# Redesigning a minibinder against a MarR-type protein

The binder covers a mostly helical surface of an HTH MarR-type domain-containing protein, where a phenylalanine, a leucine and an isoleucine lie among arginines and other polar side chains.

Target sequence: MDDTRDDDLDVDALATAIETFNRYYIRIPTTAQLSFTTLSVLDTLAAAGKPMRLTDMVRTEQISQPGLTQLVGRLERDGLVERRPDPTDRRAVLVHLTEAGRRVGTSRRADRVEHLRPVVARLSAADRRALAAVLPVLERLAALGHAAD

Starting minibinder, 94 residues: SEEALKSFKEKLDKLAENTGEQVKENVREAKERARNIYEQFKNAKSKKEKKEYFHFMAKSMDFLSESLANLPEEKKNQLDSLIDDFLEALKKEQ

Modelled complex:
Amino acid sequence: MDDTRDDDLDVDALATAIETFNRYYIRIPTTAQLSFTTLSVLDTLAAAGKPMRLTDMVRTEQISQPGLTQLVGRLERDGLVERRPDPTDRRAVLVHLTEAGRRVGTSRRADRVEHLRPVVARLSAADRRALAAVLPVLERLAALGHAAD
Amino acid sequence: SEEALKSFKEKLDKLAENTGEQVKENVREAKERARNIYEQFKNAKSKKEKKEYFHFMAKSMDFLSESLANLPEEKKNQLDSLIDDFLEALKKEQ
Repeated sequence: MDDTRDDDLDVDALATAIETFNRYYIRIPTTAQLSFTTLSVLDTLAAAGKPMRLTDMVRTEQISQPGLTQLVGRLERDGLVERRPDPTDRRAVLVHLTEAGRRVGTSRRADRVEHLRPVVARLSAADRRALAAVLPVLERLAALGHAAD
Repeated sequence: SEEALKSFKEKLDKLAENTGEQVKENVREAKERARNIYEQFKNAKSKKEKKEYFHFMAKSMDFLSESLANLPEEKKNQLDSLIDDFLEALKKEQ
């Protein structure tokens, strides 16, 4: 008789645990308060990992082109993005995330890490070891998911 | 349904009472984004498209939560509840 009840990973429970922790994680206060639309645009560019055409961003952001153009102009003035002509189509505009724009995400992560330190310290030594063991598995799982795309 | 979006927007406006200008602006932007995505979700021609727009909505709710992260914990709990109610109602429409 097989008594190993964890042989079958409960994928629904995994998804729930990730969603629950993510909801807490994104609510951790950060020193910079960013607007809803700024967060959306910077995340879109970071996730793309490459410059995006302004027209493609209009579709993904689900806002009007004048509204997006105005926002991108403000972000460019703040040094967070740059607009450059698309070398493959001079009539198209590419929006680039600057190093300062990338640092917005890094700085927000750093704030969250500092808030997490005392919370993690309240876990048992066994729980901290379990989390440490899970980290490379989560990275592997994400890599497998991206490869299937 | 249209009622789920209306209820979401009304509850979000109530949550923003007695808050600062940046919070109110974030709420306004989120309501406009939610309305736009809901129109695409409602008009989607396939289950695949409905799921795609549902994911856009859920991601937008994450940005809303993140943009309001500095609110008092009580208000953040209220926000979580109204987001959960809204997304659950949309799931029933898929």

All structures and outcomes here come from comparing computed models, with nothing measured. Each design alters the parent, the best binder so far, which stays in place unless beaten. Target residues are always labelled as such; the rest are the binder's.

Design 1. On helix 2, Arg33 touches target Phe36 and bonds with target Ser40 and Glu61. On helix 4, Asp84 forms a salt bridge with target Arg23. Would R33L with D84W strengthen the modelled grip? Prediction: No, it weakens greatly. No reliable bound arrangement emerges, perhaps because two salt bridges disappear together.

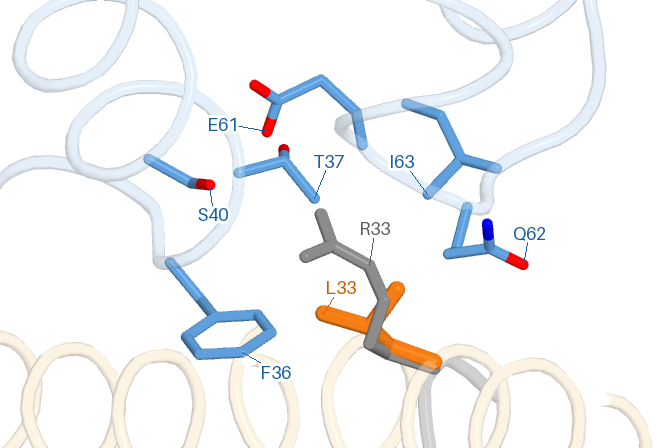
R33L near target Phe36, Ser40 and Glu61, with the old side chain gray, the new orange and target residues blue. These views use one predicted model apiece and draw its polar contacts as dashes; the text goes by what most predictions agree on, which may be fewer bonds.

Design 2. Ile37 on helix 2 rests against target Gln62, while Asp84 pairs with target Arg23. After I37D and D84W, is predicted binding more or less avid? Prediction: Less avid, it seems. Both replacements only graze those partners, and Asn36 loses its hydrogen bond to the target backbone. Either change could be responsible.

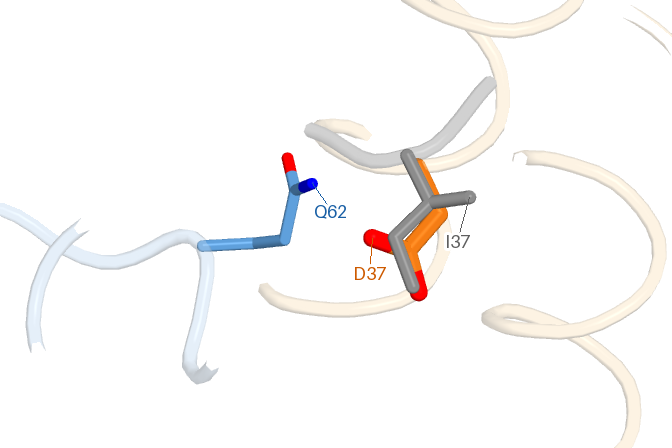
I37D beside target Gln62.

Design 3. Asp62 on helix 3 lies against target Ile26. Is the D62N variant expected to bind more tightly than the parent? Prediction: No, binding is weaker. Asn62 keeps that packing, so the contacts leave this unexplained, though negative charge may suit such an arginine-rich surface.

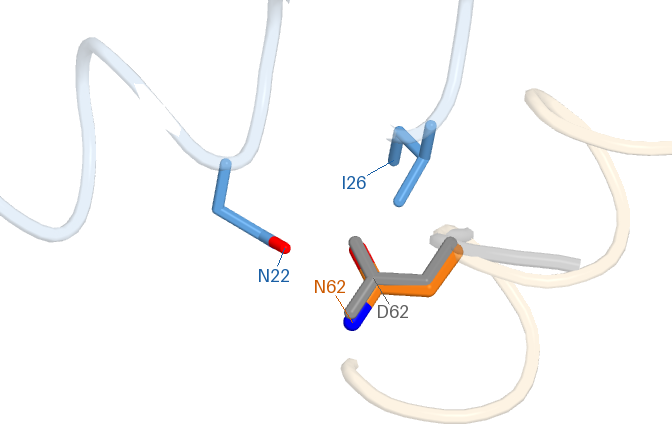
D62N beside target Asn22 and Ile26.

Design 4. Lys76 on helix 4 lies along target Arg27 and hydrogen-bonds to its backbone. Is K76R a gain in computed affinity? Prediction: No, it reduces affinity. Arg76 stays near the like charge without that bond, and Glu73 loses its salt bridge to target Arg27, probably leaving the repulsion less well offset.

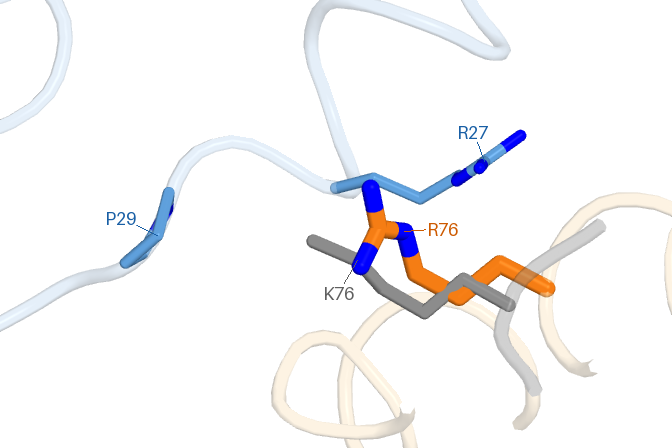
K76R beside target Arg27 and Pro29.

Design 5. Asn26 on helix 2 hydrogen-bonds to the backbone of target Phe36, as Lys76 does at target Arg27. Which way does modelled binding move with N26Y and K76W? Prediction: Sharply downward. The binder cannot be placed with confidence; bulky rings may fit poorly at these polar contacts.

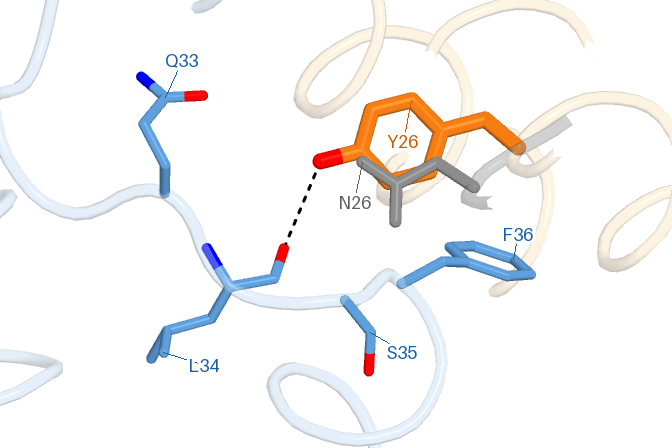
N26Y near target Ser35 and Phe36.

Design 6. Lys76 and Asp84 engage target Arg27 and Arg23, respectively. Would K76R with D84P strengthen the predicted grip? Prediction: No, it weakens severely. The model settles on no dependable complex. K76R is already unfavorable alone, and proline removes a charge and may distort helix 4.

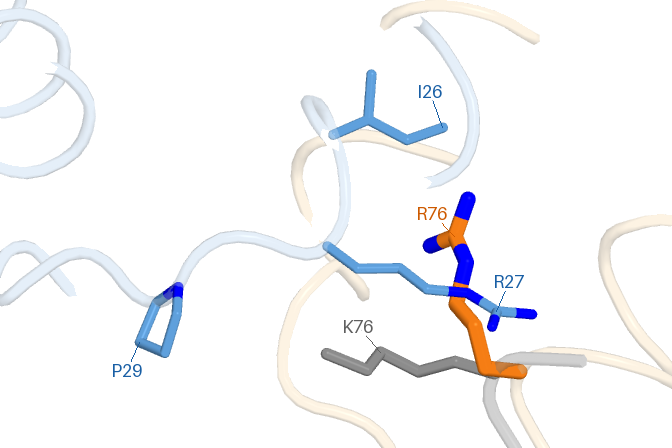
K76R near target Ile26, Arg27 and Pro29.

Design 7. On helix 2, Ala30 touches target Phe36 and Gln40 brushes target Gln62. After A30F and Q40K, is computed binding more or less avid? Prediction: More avid, it seems, and this becomes the parent. Phe30 meets target Phe36, Lys40 hydrogen-bonds to target Gln62, and Phe56 gains contact with that glutamine. Aromatic packing, the new bond or both could account for the gain.

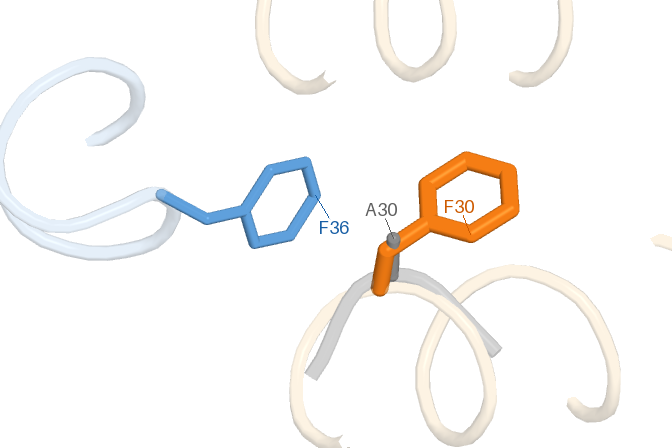
A30F beside target Phe36.

Design 8. Asn36 on helix 2 bonds to the backbone of target Gln62, and Glu66 on helix 3 forms salt bridges with target Arg108 and Arg112. Is the N36D and E66K variant expected to bind more tightly than the parent? Prediction: No, binding is far weaker. Its placement is uncertain, plausibly because lysine would face two positive charges.

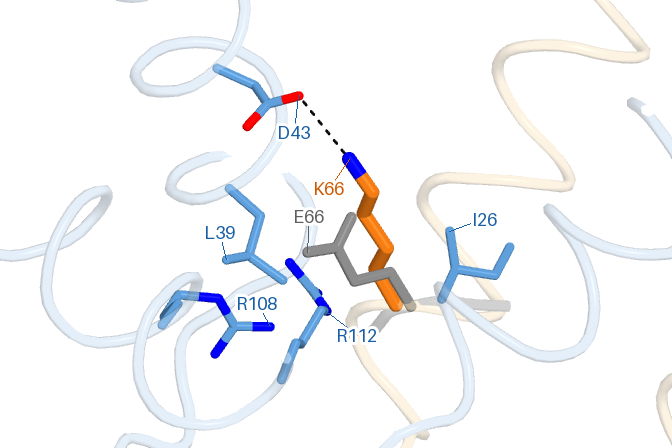
E66K near target Asp43, Arg108 and Arg112.

Design 9. Asp62 touches target Ile26, while Glu66 touches target Leu39 and bridges target Arg108 and Arg112. Do D62S and E66S raise modelled affinity? Prediction: No, affinity falls. Ser62 hardly reaches the target. Ser66 hydrogen-bonds to both arginines, probably a poor substitute for charge pairing.

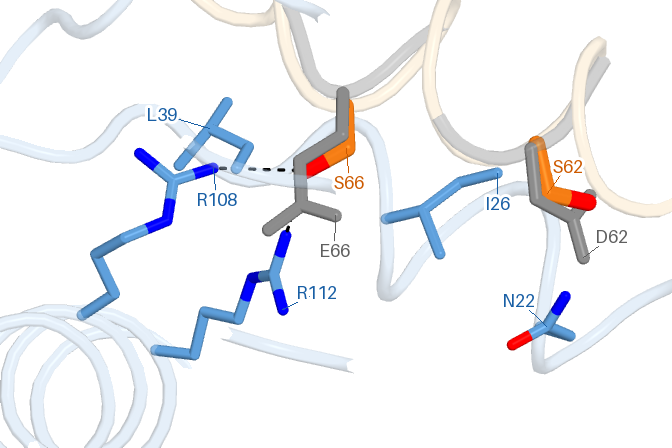
D62S and E66S near target Ile26, Arg108 and Arg112.

Design 10. Phe30 sits against target Phe36. Which way does predicted binding move with F30I? Prediction: Steeply downward. Ile30 still touches the ring, but Asn26 and Leu64 stop packing there, and Glu29 loses its bond to the backbone of target Thr37. The branched side chain seems to unsettle the surrounding fit.

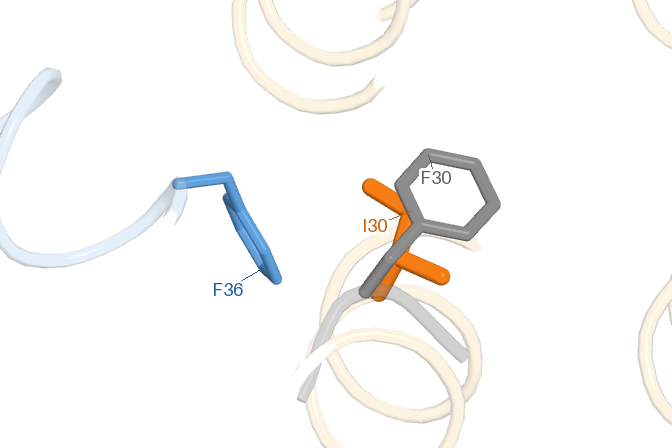
F30I beside target Phe36.

Design 11. Ser67 on helix 3 also adjoins target Phe36. Would S67V strengthen the computed grip? Prediction: Yes, it strengthens binding, and the change is kept. Val67 retains the contact, and a nonpolar side chain likely suits the ring better than a hydroxyl, even though some contacts elsewhere lapse.

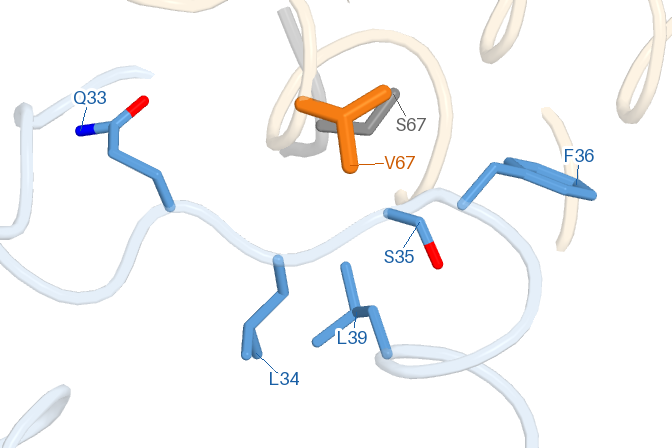
S67V near target Phe36 and Leu39.

Design 12. Phe30 presses on target Phe36, which Leu64 on helix 3 now only skims. After F30L and L64I, is modelled binding more or less avid? Prediction: Much less avid, it seems. Both new residues touch the ring, while Glu29 no longer does. As in design 10, losing the aromatic may matter, though L64I could contribute.

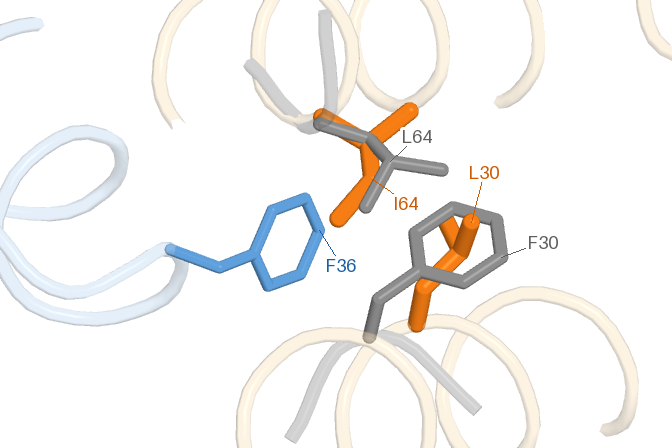
F30L and L64I beside target Phe36.

Design 13. In this parent, Lys76 simply leans on target Arg27. Is the K76Y variant expected to bind more tightly? Prediction: No, binding is weaker. Tyr76 keeps the contact, but Asp80 loses its salt bridge to that arginine and Asp62 leaves target Ile26, suggesting an indirect cost.

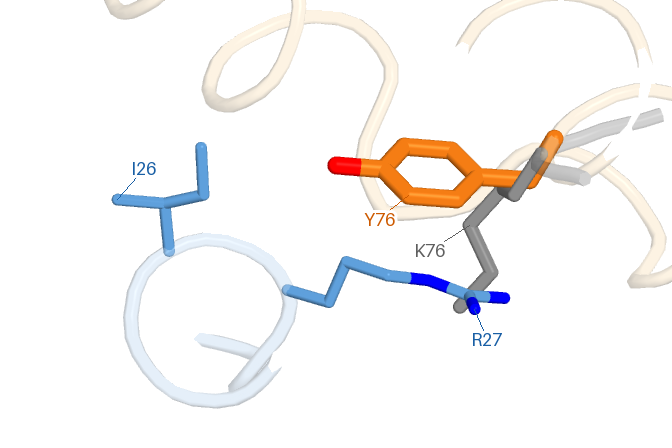
K76Y beside target Ile26 and Arg27.

Design 14. Arg33 bonds with target Ser40 and Glu61, and Phe63 on helix 3 covers target Phe36, Leu39, Ser40 and Asp43. Do R33K and F63T bring a gain in computed affinity? Prediction: Yes, affinity improves, and both carry forward. Lys33 preserves the serine bond and the salt bridge and adds contact with target Gln62. Thr63 keeps all but target Asp43, and Val67 now reaches target Leu39. The smaller pair may allow closer seating.

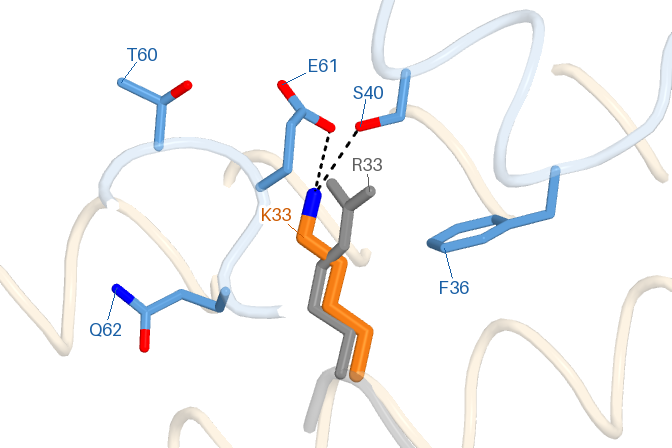
R33K near target Ser40, Glu61 and Gln62.

Design 15. Ala69, in the loop before helix 4, touches target Arg27, whose backbone again bonds with Lys76. Which way does predicted binding move with A69M and K76L? Prediction: Far downward. Both replacements touch that arginine, and Met69 adds target Pro29. However, the backbone bond and Glu73's salt bridge vanish, so the extra packing apparently cannot repay the polar losses.

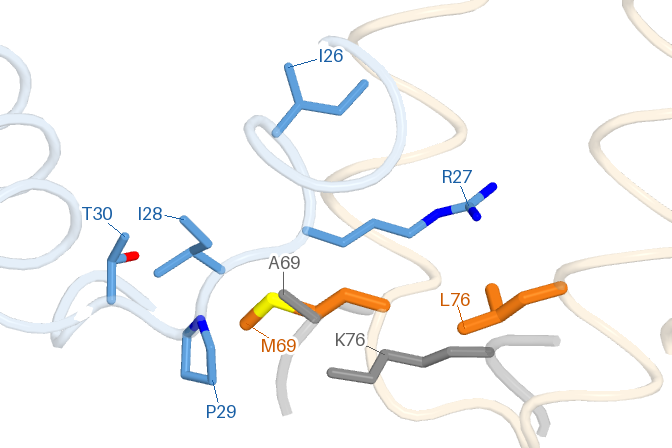
A69M and K76L near target Arg27 and Pro29.

Design 16. Ala69 rests on target Arg27, and Glu73 on helix 4 pairs with its charge. Would A69G with E73K strengthen the modelled grip? Prediction: No, it weakens the grip. Gly69 scarcely meets the arginine, Lys73 finds no steady partner, and Asn77 loses its hydrogen bond there. Lost packing and reversed charge are both plausible causes.

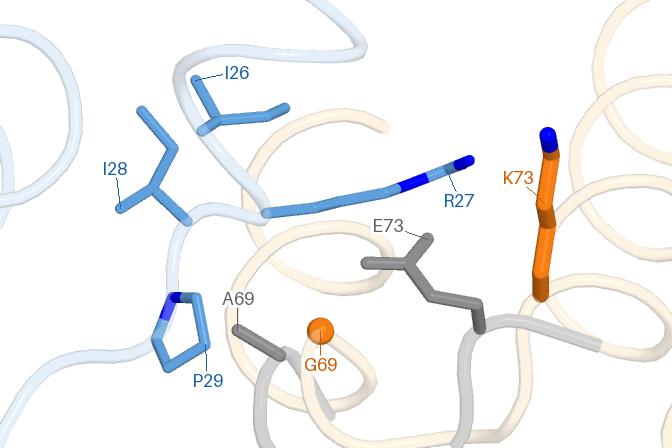
A69G and E73K near target Arg27.

Design 17. Gln22 on helix 2 grazes target Leu34, and Lys76 bonds to the backbone of target Arg27. After Q22M and K76Y, is computed binding more or less avid? Prediction: Far less avid, it seems. Met22 brushes target Gln33, and Tyr76 lies on the arginine. Despite new backbone bonds to that arginine, Asp62 and Ser65 leave target Ile26, which suggests an unfavorable shift.

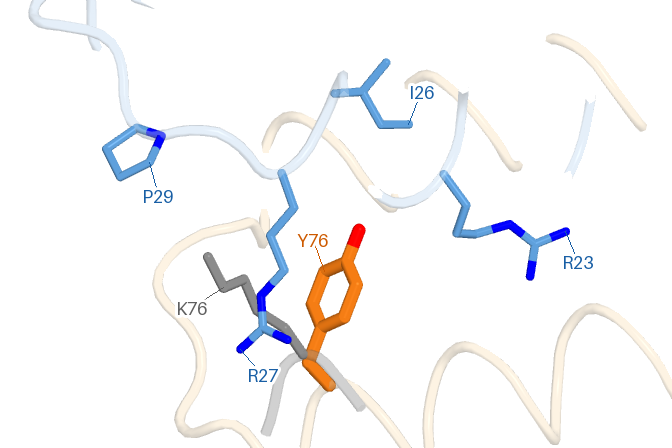
K76Y near target Arg23, Ile26 and Arg27.

Design 18. Leu64 skims target Phe36, while Glu66 bridges target Arg108 and Arg112 close to target Asp43. Is the L64F and E66K variant expected to bind more tightly than the parent? Prediction: No, binding is much weaker. Phe64 reaches the ring and Lys66 pairs with the aspartate, but this probably cannot replace both arginine bridges.

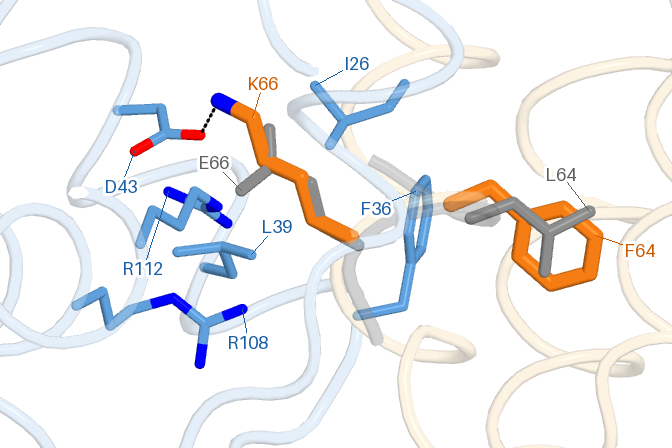
L64F and E66K near target Phe36, Asp43, Arg108 and Arg112.

The best overall is design 14, which carries A30F, R33K, Q40K, F63T and S67V and is predicted to bind far better than the start.

Final sequence: SEEALKSFKEKLDKLAENTGEQVKENVREFKEKARNIYEKFKNAKSKKEKKEYFHFMAKSMDTLSEVLANLPEEKKNQLDSLIDDFLEALKKEQ

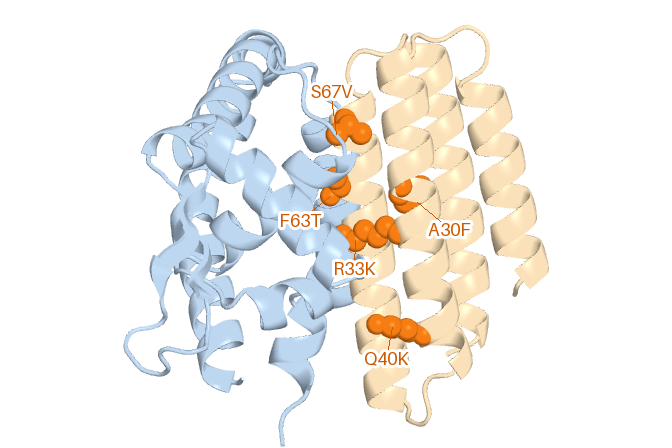
The final complex, with the target pale blue, the binder pale orange and side chains that differ from the start as orange spheres.

The predictions favor surrounding target Phe36 with an aromatic Phe30 and compact Thr63 and Val67. Nearby, they favor Lys33 for target Ser40 and Glu61, and Lys40 for target Gln62. Of these changes, only S67V shows its benefit alone; the others arrive in pairs.

They also favor acids facing the arginines: Glu66 for target Arg108 and Arg112, and Glu73, Asp80 and Asp84 around target Arg27 and Arg23. Asp62 and Lys76 are best kept, since even conservative replacements lower predicted binding. The models argue against aliphatic residues at binder position 30, positive charges at 66 or 73, and trading polar bonds for hydrophobic bulk.